# Editing a nanobody against a Methanobacterium transglutaminase-like protein

The nanobody covered a largely hydrophobic surface of a transglutaminase-like domain-containing protein from Methanobacterium, where a helix, strands and neighbouring loops presented aromatic rings, aliphatic side chains and exposed backbone. All structures and outcomes here were computed rather than measured, so every statement about binding is a prediction.

Target sequence: MLNLEDEEFKIIFETLSKIPYEPHWWIRVPVEMVLEGGSSDCSDRAYALSDYCEKNNIPYSFILTLFNNPLSLHMALVVDGLVYDPMLPVYAMTINEYKKFLGGFYSRVFGSWIQKIIP

Starting nanobody: EVQLVESGGGLVQPGGSLRLSCAASGGTSSINFRGWFRQAPGKEREFVAAINWNNGVPAYADSVKGRFTISADNSKNTAYLQMNSLKPEDTAVYYCAKLSIYSPIDWGQGTLVTVSS

Co-folded model of the target and the binder:
């Protein structure tokens, strides 16, 4: 289980929160390149965190949110009912808090298989 | 470019209150937040509060929940941070921030809050 006090995970999260946003819709940026100060989008950040979860045998899911104006898709990691989104100023939020705070017109939690579809 | 101007900082006794203001200029995206961060001497900048500019929903750091309230006046493009029941550990430079999912954070210049007897 991911502990809110997990120092290594917090460091990865904080590193991701400082990286400039650049869309890479059709490619996935390698985790090491993202963490070394490269550019990233929301899926790159989610995958950097899920990579940590895989290496540490932590079960995880993703939450996907749709926005209008412009139409866009946003992705973040879910572990044990908590959402970790380095694009937001809060370290962890419950799914309900996250949905309310982030907004959007539709959001849903998907299993890790969704990463095979979203680059 | 967005400019953020903070005001309202000062010296206050423990248990007192202050209201910080953050006026912004420039355009916004459809997905954006206004927030407050603070930095105490020798410490890293930490999150305090943010409000979704589109729907008015706030989020708070655990250390300030119940004591601080963030609000928005969209007509003045201004966010407010009402700080009640202030403690010495709230002493810091408070930075206003504009957070957008798709762009770098825009920072204000900071306003000092000192909580001391």
């Amino acid at each position: 289980m991911l502990n809110l006090e997990d120092e290594e995970f917090k460091i990865i999260f904080e590193t991701l929160s400082k990286i400039p946003y650049e869309p890479h819709w059709w490619i996935r940026v390698p985790v090491e390149m993202v963490l070394e100060g490269g550019s990233s989008d929301c899926s790159d950040r989610a995958y950097a965190l899920s990579d940590y979860c895989e290496k540490n045998n932590i079960p995880y899911s993703f939450i996907l949110t749709l926005f209008n104006n412009p139409l866009s898709l946003h992705m973040a990691l879910v572990v044990d009912g908590l959402v970790y989104d380095p694009m937001l100023p809060v370290y962890a939020m419950t799914i309900n808090e996250y949905k309310k705070f982030l907004g959007g017109f539709y959001s849903r939690v998907f299993g890790s298989w969704i990463q095979k579809i979203i680059p | 470019e967005v400019q953020l101007v903070e005001s309202g900082g000062g010296l206050v006794q423990p248990g007192g209150s202050l209201r910080l203001s953050c006026a912004a200029s420039g355009g916004t995206s459809s997905i954006n937040f206004r927030g407050w961060f603070r930095q105490a001497p020798g410490k890293e900048r930490e999150f305090v509060a943010a409000i979704n500019w589109n729907n008015g929903v706030p989020a708070y750091a655990d250390s300030v929940k119940g004591r601080f309230t963030i609000s928005a006046d969209n007509s003045k493009n201004t966010a407010y941070l009402q700080m009640n029941s202030l403690k010495p550990e709230d002493t810091a430079v408070y930075y206003c921030a504009k957070l957008s999912i798709y762009s770098p954070i825009d920072w204000g210049q900071g306003t000092l809050v000192t909580v001391s007897s």

Numbering is sequential along each chain and follows no antibody scheme. At the start, binder Phe33, Ala50, Val57 and Ala59 surrounded target Phe101, while binder Asn52 and Asn55 hydrogen-bonded to the backbone of the same helix. Binder Phe47 and Leu99 met target Pro89, and binder Ile101 and Tyr102 reached the strands. Each round edited the parent, the best design up to that point.

## Round 1: Ala59 to Asp, Tyr102 to Gln

The variant ranked far lower than the parent and could not be placed reliably. Binder Ala59 had touched target Phe101, and binder Tyr102 had engaged target Tyr21 and Ser72. A charge beside a nonpolar ring, or the missing tyrosine, could have been responsible.

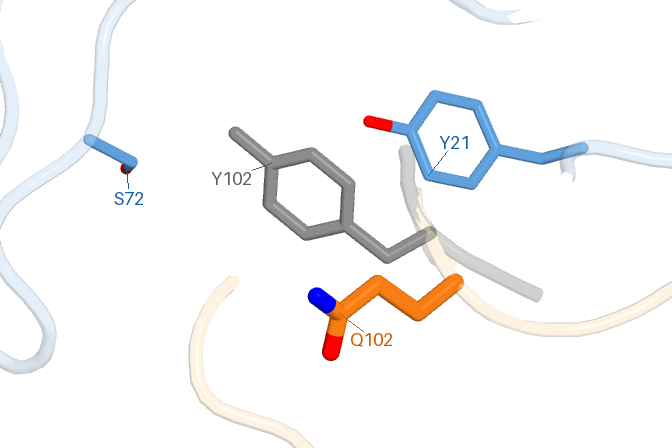
Tyr102 (gray) to Gln (orange), overlaid on the parent's pose, with target Tyr21 and Ser72 (blue). Only one of the repeated predictions is pictured each time, with dashes for its possible hydrogen bonds; the discussion ignores those that don't recur across predictions.

## Round 2: Trp53 to Arg, Leu99 to Phe, Ile101 to Pro

Predicted affinity was essentially unchanged, and the parent was retained. Binder Phe99 added target Leu88, while binder Pro101 kept target His74 but lost Phe67, so gain and loss may have cancelled. Neither residue at position 53 made steady contact.

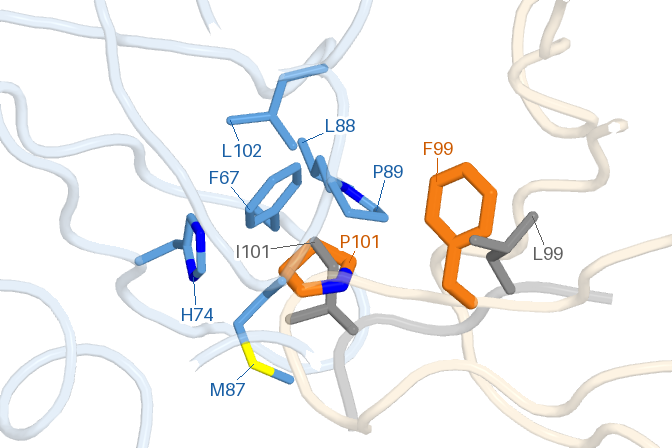
Ile101 to Pro and Leu99 to Phe, with target Phe67, His74, Leu88 and Pro89.

## Round 3: Phe33 to Leu, Tyr102 to Arg

These edits were predicted to impair binding severely, leaving no dependable pose. Both removed aromatic rings, one from CDR1 against target Leu88, Phe101 and Leu102, the other from CDR3 against target Tyr21.

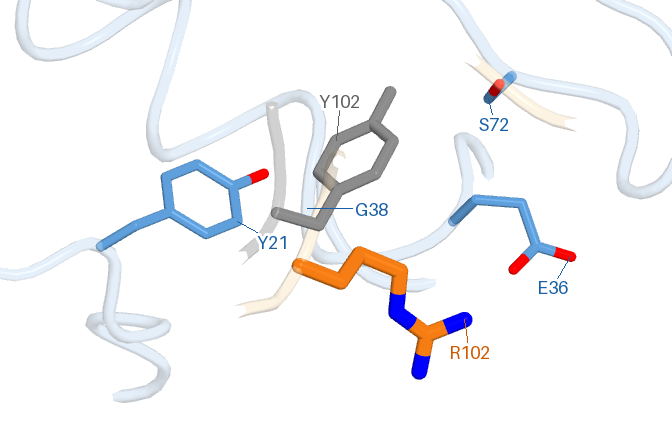
Tyr102 to Arg, with target Tyr21, Glu36, Gly38 and Ser72.

## Round 4: Tyr102 to Phe, Pro104 to Asn

The modelled interface improved, and both edits were carried forward. Lacking the hydroxyl, binder Phe102 gave up a hydrogen bond and left target Tyr21 to lie against the strands at Phe67, Ser72, Leu73 and His74. Binder Asn104, unlike the proline, touched target Pro20 and Tyr21 and hydrogen-bonded to the latter's backbone. The edits may have been complementary, one covering the surface that the other vacated.

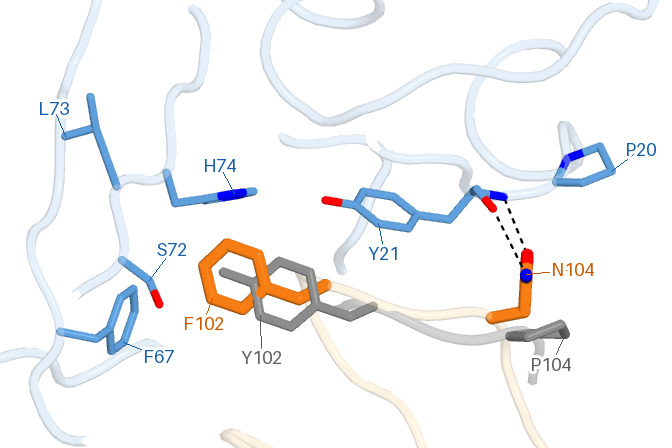
Tyr102 to Phe and Pro104 to Asn, with target Pro20, Tyr21, Phe67 and His74.

## Round 5: Asn55 to Asp, Phe102 to Ile

Predicted affinity fell sharply, and the pose became uncertain. Aspartate lacks the amide donor that probably linked binder Asn55 to the backbone of target Lys100, and branched isoleucine offers the strands no flat ring.

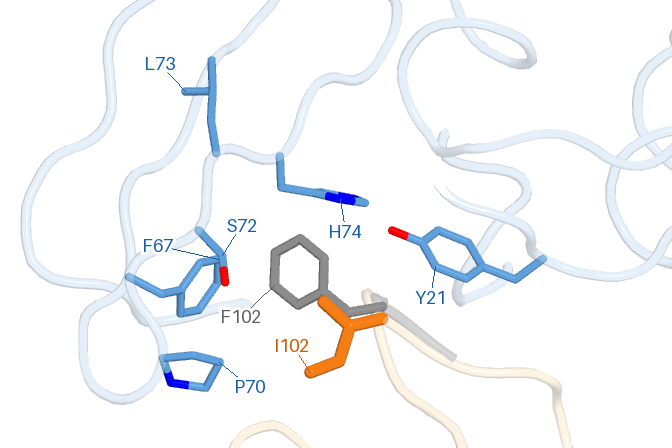
Phe102 to Ile, with target Phe67, Ser72, Leu73 and His74.

## Round 6: Pro58 to Ile, Ile101 to Thr

This pair ranked far lower, with no reliable placement. In the current parent, binder Ile101 sat among target Phe67, His74, Met87, Leu88 and Leu102, a mostly nonpolar pocket likely to disfavor threonine's hydroxyl. Binder Pro58 only grazed the target but may have shaped CDR2.

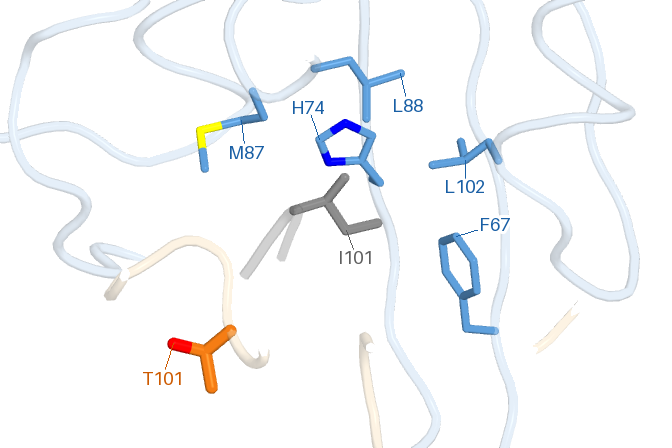
Ile101 to Thr, overlaid on the parent's pose, with target Phe67, His74, Met87, Leu88 and Leu102.

## Round 7: Ile31 to Phe, Phe102 to Trp, Ser103 to Tyr

The modelled interface deteriorated greatly, and no clear pose emerged. All three side chains grew, so crowding was plausible, either near target Phe67 (binder positions 31 and 102) or near target Tyr21 and Met87 (binder position 103).

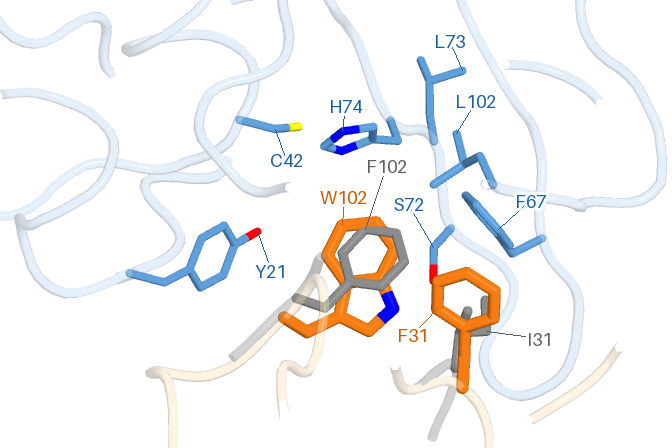
Phe102 to Trp and Ile31 to Phe, with target Tyr21, Phe67 and His74.

## Round 8: Phe102 to Trp, Ser103 to Lys, Asn104 to Val

Predicted affinity fell. Binder Trp102 reached target Tyr21, Cys42 and Met87 but left Phe67 and Leu73. Binder Val104 lost the backbone hydrogen bond, and Lys103 stayed peripheral. Contacts from binder Phe33, Leu99 and Ile101 to the target's Met87–Pro89 loop also disappeared, suggesting a wider shift.

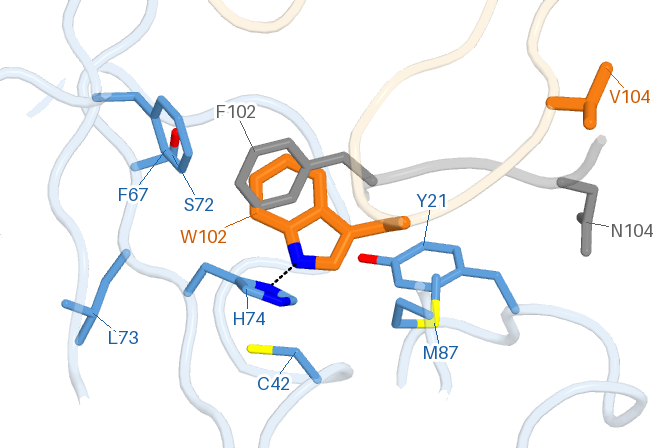
Phe102 to Trp and Asn104 to Val, with target Tyr21, Cys42, Phe67 and Met87.

## Round 9: Phe33 to Asn, Ser103 to Arg

The design ranked far below the parent and lacked a trustworthy pose. A small polar amide probably could not replace binder Phe33 against target Leu88, Phe101 and Leu102, although the bulky, charged arginine may also have contributed.

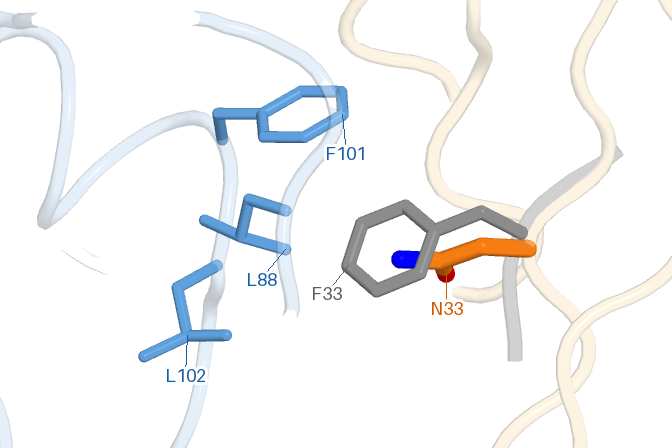
Phe33 to Asn, overlaid on the parent's pose, with target Leu88, Phe101 and Leu102.

## Round 10: Asn55 to Glu, Leu99 to Phe, Asn104 to Pro

The combination was predicted to impair binding. Binder Glu55 touched target Gly103, binder Phe99 stayed on target Pro89, and the restored proline made no steady contact. Hydrogen bonds to the backbone of target Lys100 and Tyr21 were gone, a loss that new packing elsewhere apparently did not offset.

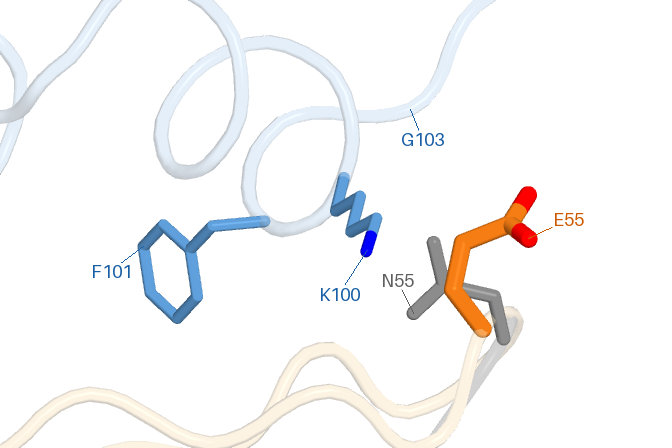
Asn55 to Glu, with target Lys100, Phe101 and Gly103.

## Round 11: Phe33 to Leu, Ile101 to Leu, Phe102 to Tyr

Predicted affinity fell steeply. Both new leucines lacked their predecessors' contacts with target Leu88 and Leu102. Binder Tyr102 returned to target Tyr21, which binder Asn104 no longer lay against, suggesting that the two competed for that surface.

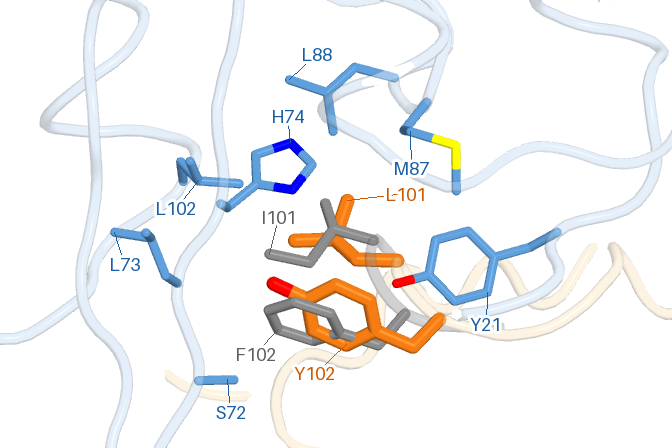
Ile101 to Leu and Phe102 to Tyr, with target Tyr21, Ser72, His74 and Met87.

## Round 12: Phe33 to Met, Ala50 to Val, Leu99 to Pro

The variant ranked lower. Binder Val50 sat more fully against target Pro89 and Phe101, and binder Pro99 still met that proline, but binder Met33 lost target Leu102. With gains also at binder Asn52 and Asn55, the contacts did not clearly explain the decline.

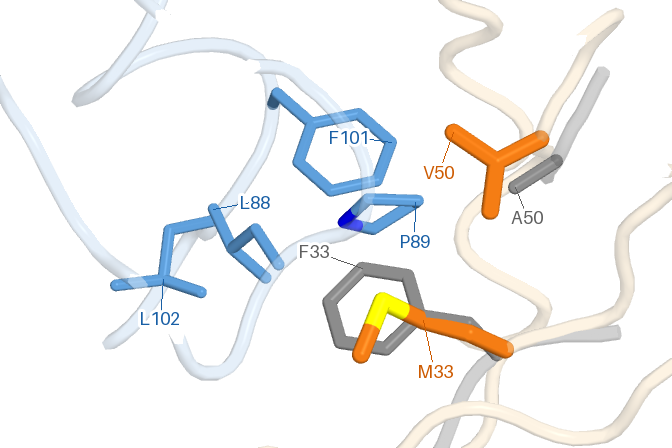
Phe33 to Met and Ala50 to Val, with target Leu88, Pro89, Phe101 and Leu102.

## Round 13: Asn52 to Phe, Ile101 to Ala

The modelled interface deteriorated severely, leaving the pose unresolved. Phenylalanine's side chain could not reproduce the hydrogen bonds from binder Asn52 to the backbone of target Phe101 and Leu102, and alanine probably underfilled the nonpolar pocket.

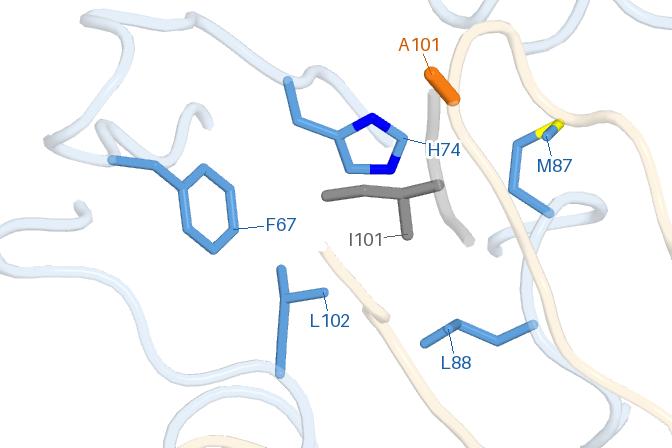
Ile101 to Ala, overlaid on the parent's pose, with target Phe67, His74, Leu88 and Leu102.

## Round 14: Ser30 to Gly, Asn55 to Asp

A large fall in predicted affinity followed, again without a reliable pose. Binder Ser30 had no steady contact in the parent, which pointed toward Asp55 and a carboxylate poorly suited to the backbone of target Lys100. Glycine might nevertheless have loosened CDR1.

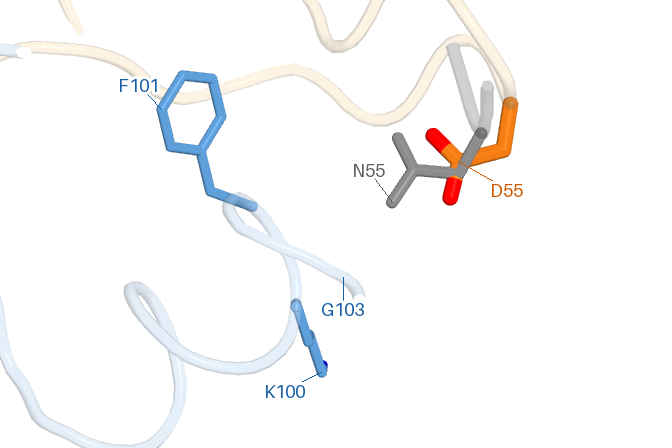
Asn55 to Asp, with target Lys100, Phe101 and Gly103.

## Round 15: Pro58 to Arg, Leu99 to Gly

These edits ranked lower. Neither new residue held a steady contact, and glycine removed the side chain that had covered target Pro89. Despite some added packing, the binder also lost its Glu44 salt bridge to target Lys18 and its Asn55 hydrogen bond, consistent with a shifted fit.

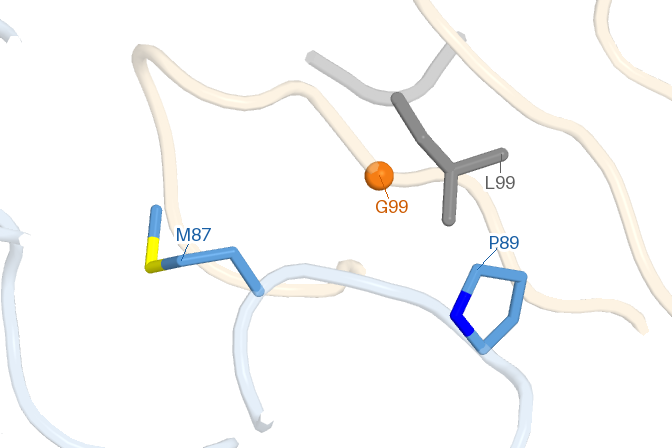
Leu99 to Gly, with target Met87 and Pro89.

## Round 16: Ala59 to Val, Ile101 to Leu

Predicted affinity rose, and this variant became the parent. Binder Val59 kept target Phe101 and extended to Val90, while binder Leu101 retained the pocket apart from target Met87. Binder Asn52 also gained packing against target Phe101. Modest nonpolar changes thus appeared to refine the fit, and the decline in round 11 probably did not stem from Leu101 alone.

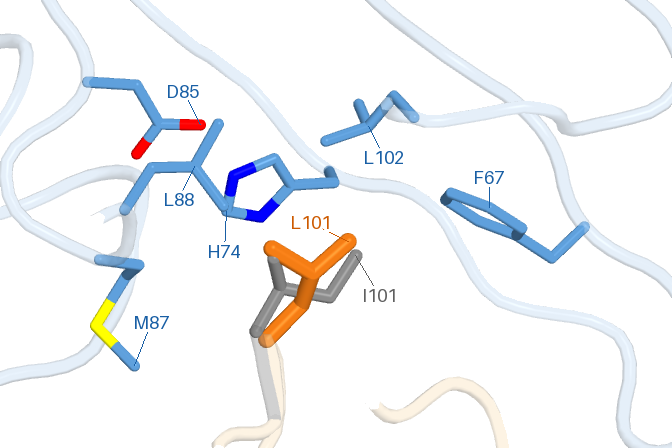
Ile101 to Leu, with target Phe67, His74, Met87, Leu88 and Leu102.

## Round 17: Ile31 to Asn, Trp53 to Met, Ile105 to Tyr

Together these were predicted to improve binding, and all were kept. Binder Tyr105 hydrogen-bonded to the backbone of target Met87, whereas isoleucine had made no steady contact. Binder Asn31 still touched target Phe67, binder Met53 stayed unengaged, and binder Phe33 lost target Leu88. The new bond was a plausible cause, though it was not tested alone.

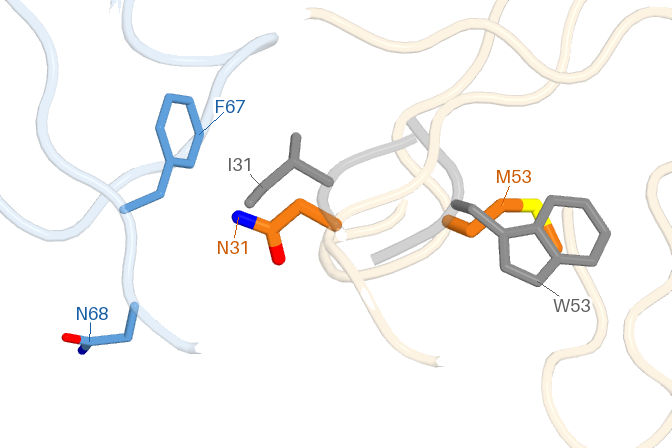
Ile31 to Asn and Trp53 to Met, with target Phe67 and Asn68.

## Round 18: Asn52 to Val, Ser103 to Ile

The variant ranked far lower and could not be positioned with confidence. As in round 13, a nonpolar side chain replaced the binder amide that bonded to the target helix. Added bulk at binder position 103 offered another possible explanation.

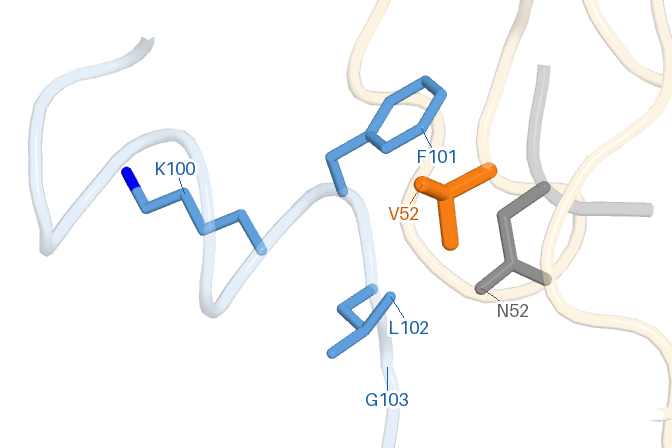
Asn52 to Val, with target Lys100, Phe101, Leu102 and Gly103.

## The final design and what the predictions favor

The best design came from round 17 and ranked far higher than the start, with a confidently predicted interface. It carried Asn31, Met53, Val59, Leu101, Phe102, Asn104 and Tyr105.

Final sequence: EVQLVESGGGLVQPGGSLRLSCAASGGTSSNNFRGWFRQAPGKEREFVAAINMNNGVPVYADSVKGRFTISADNSKNTAYLQMNSLKPEDTAVYYCAKLSLFSNYDWGQGTLVTVSS

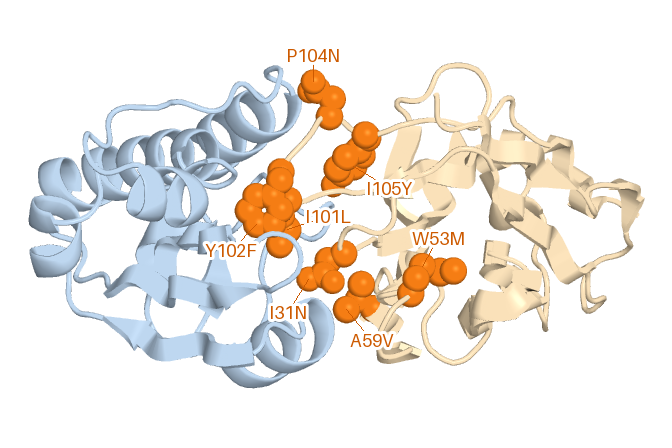
The final complex, with the target pale blue, the binder pale orange and side chains changed from the start as orange spheres.

Because edits always came in groups, preferences at single positions remain inferences. The predictions favored a hydrophobic core on the binder: Phe33, Val57 and Val59 around target Phe101; Phe37, Phe47 and Leu99 against target Pro89; leucine or isoleucine at binder position 101 in the pocket; and Phe102 across the target strands. Around that core, they favored neutral side chains that hydrogen-bond to target backbone, namely binder Asn52, Asn55, Asn104 and Tyr105.

The predictions disfavored binders that replaced Phe33 or Phe102, put a smaller or polar residue such as alanine or threonine at 101, made 52 nonpolar or 55 acidic, or enlarged Ser103.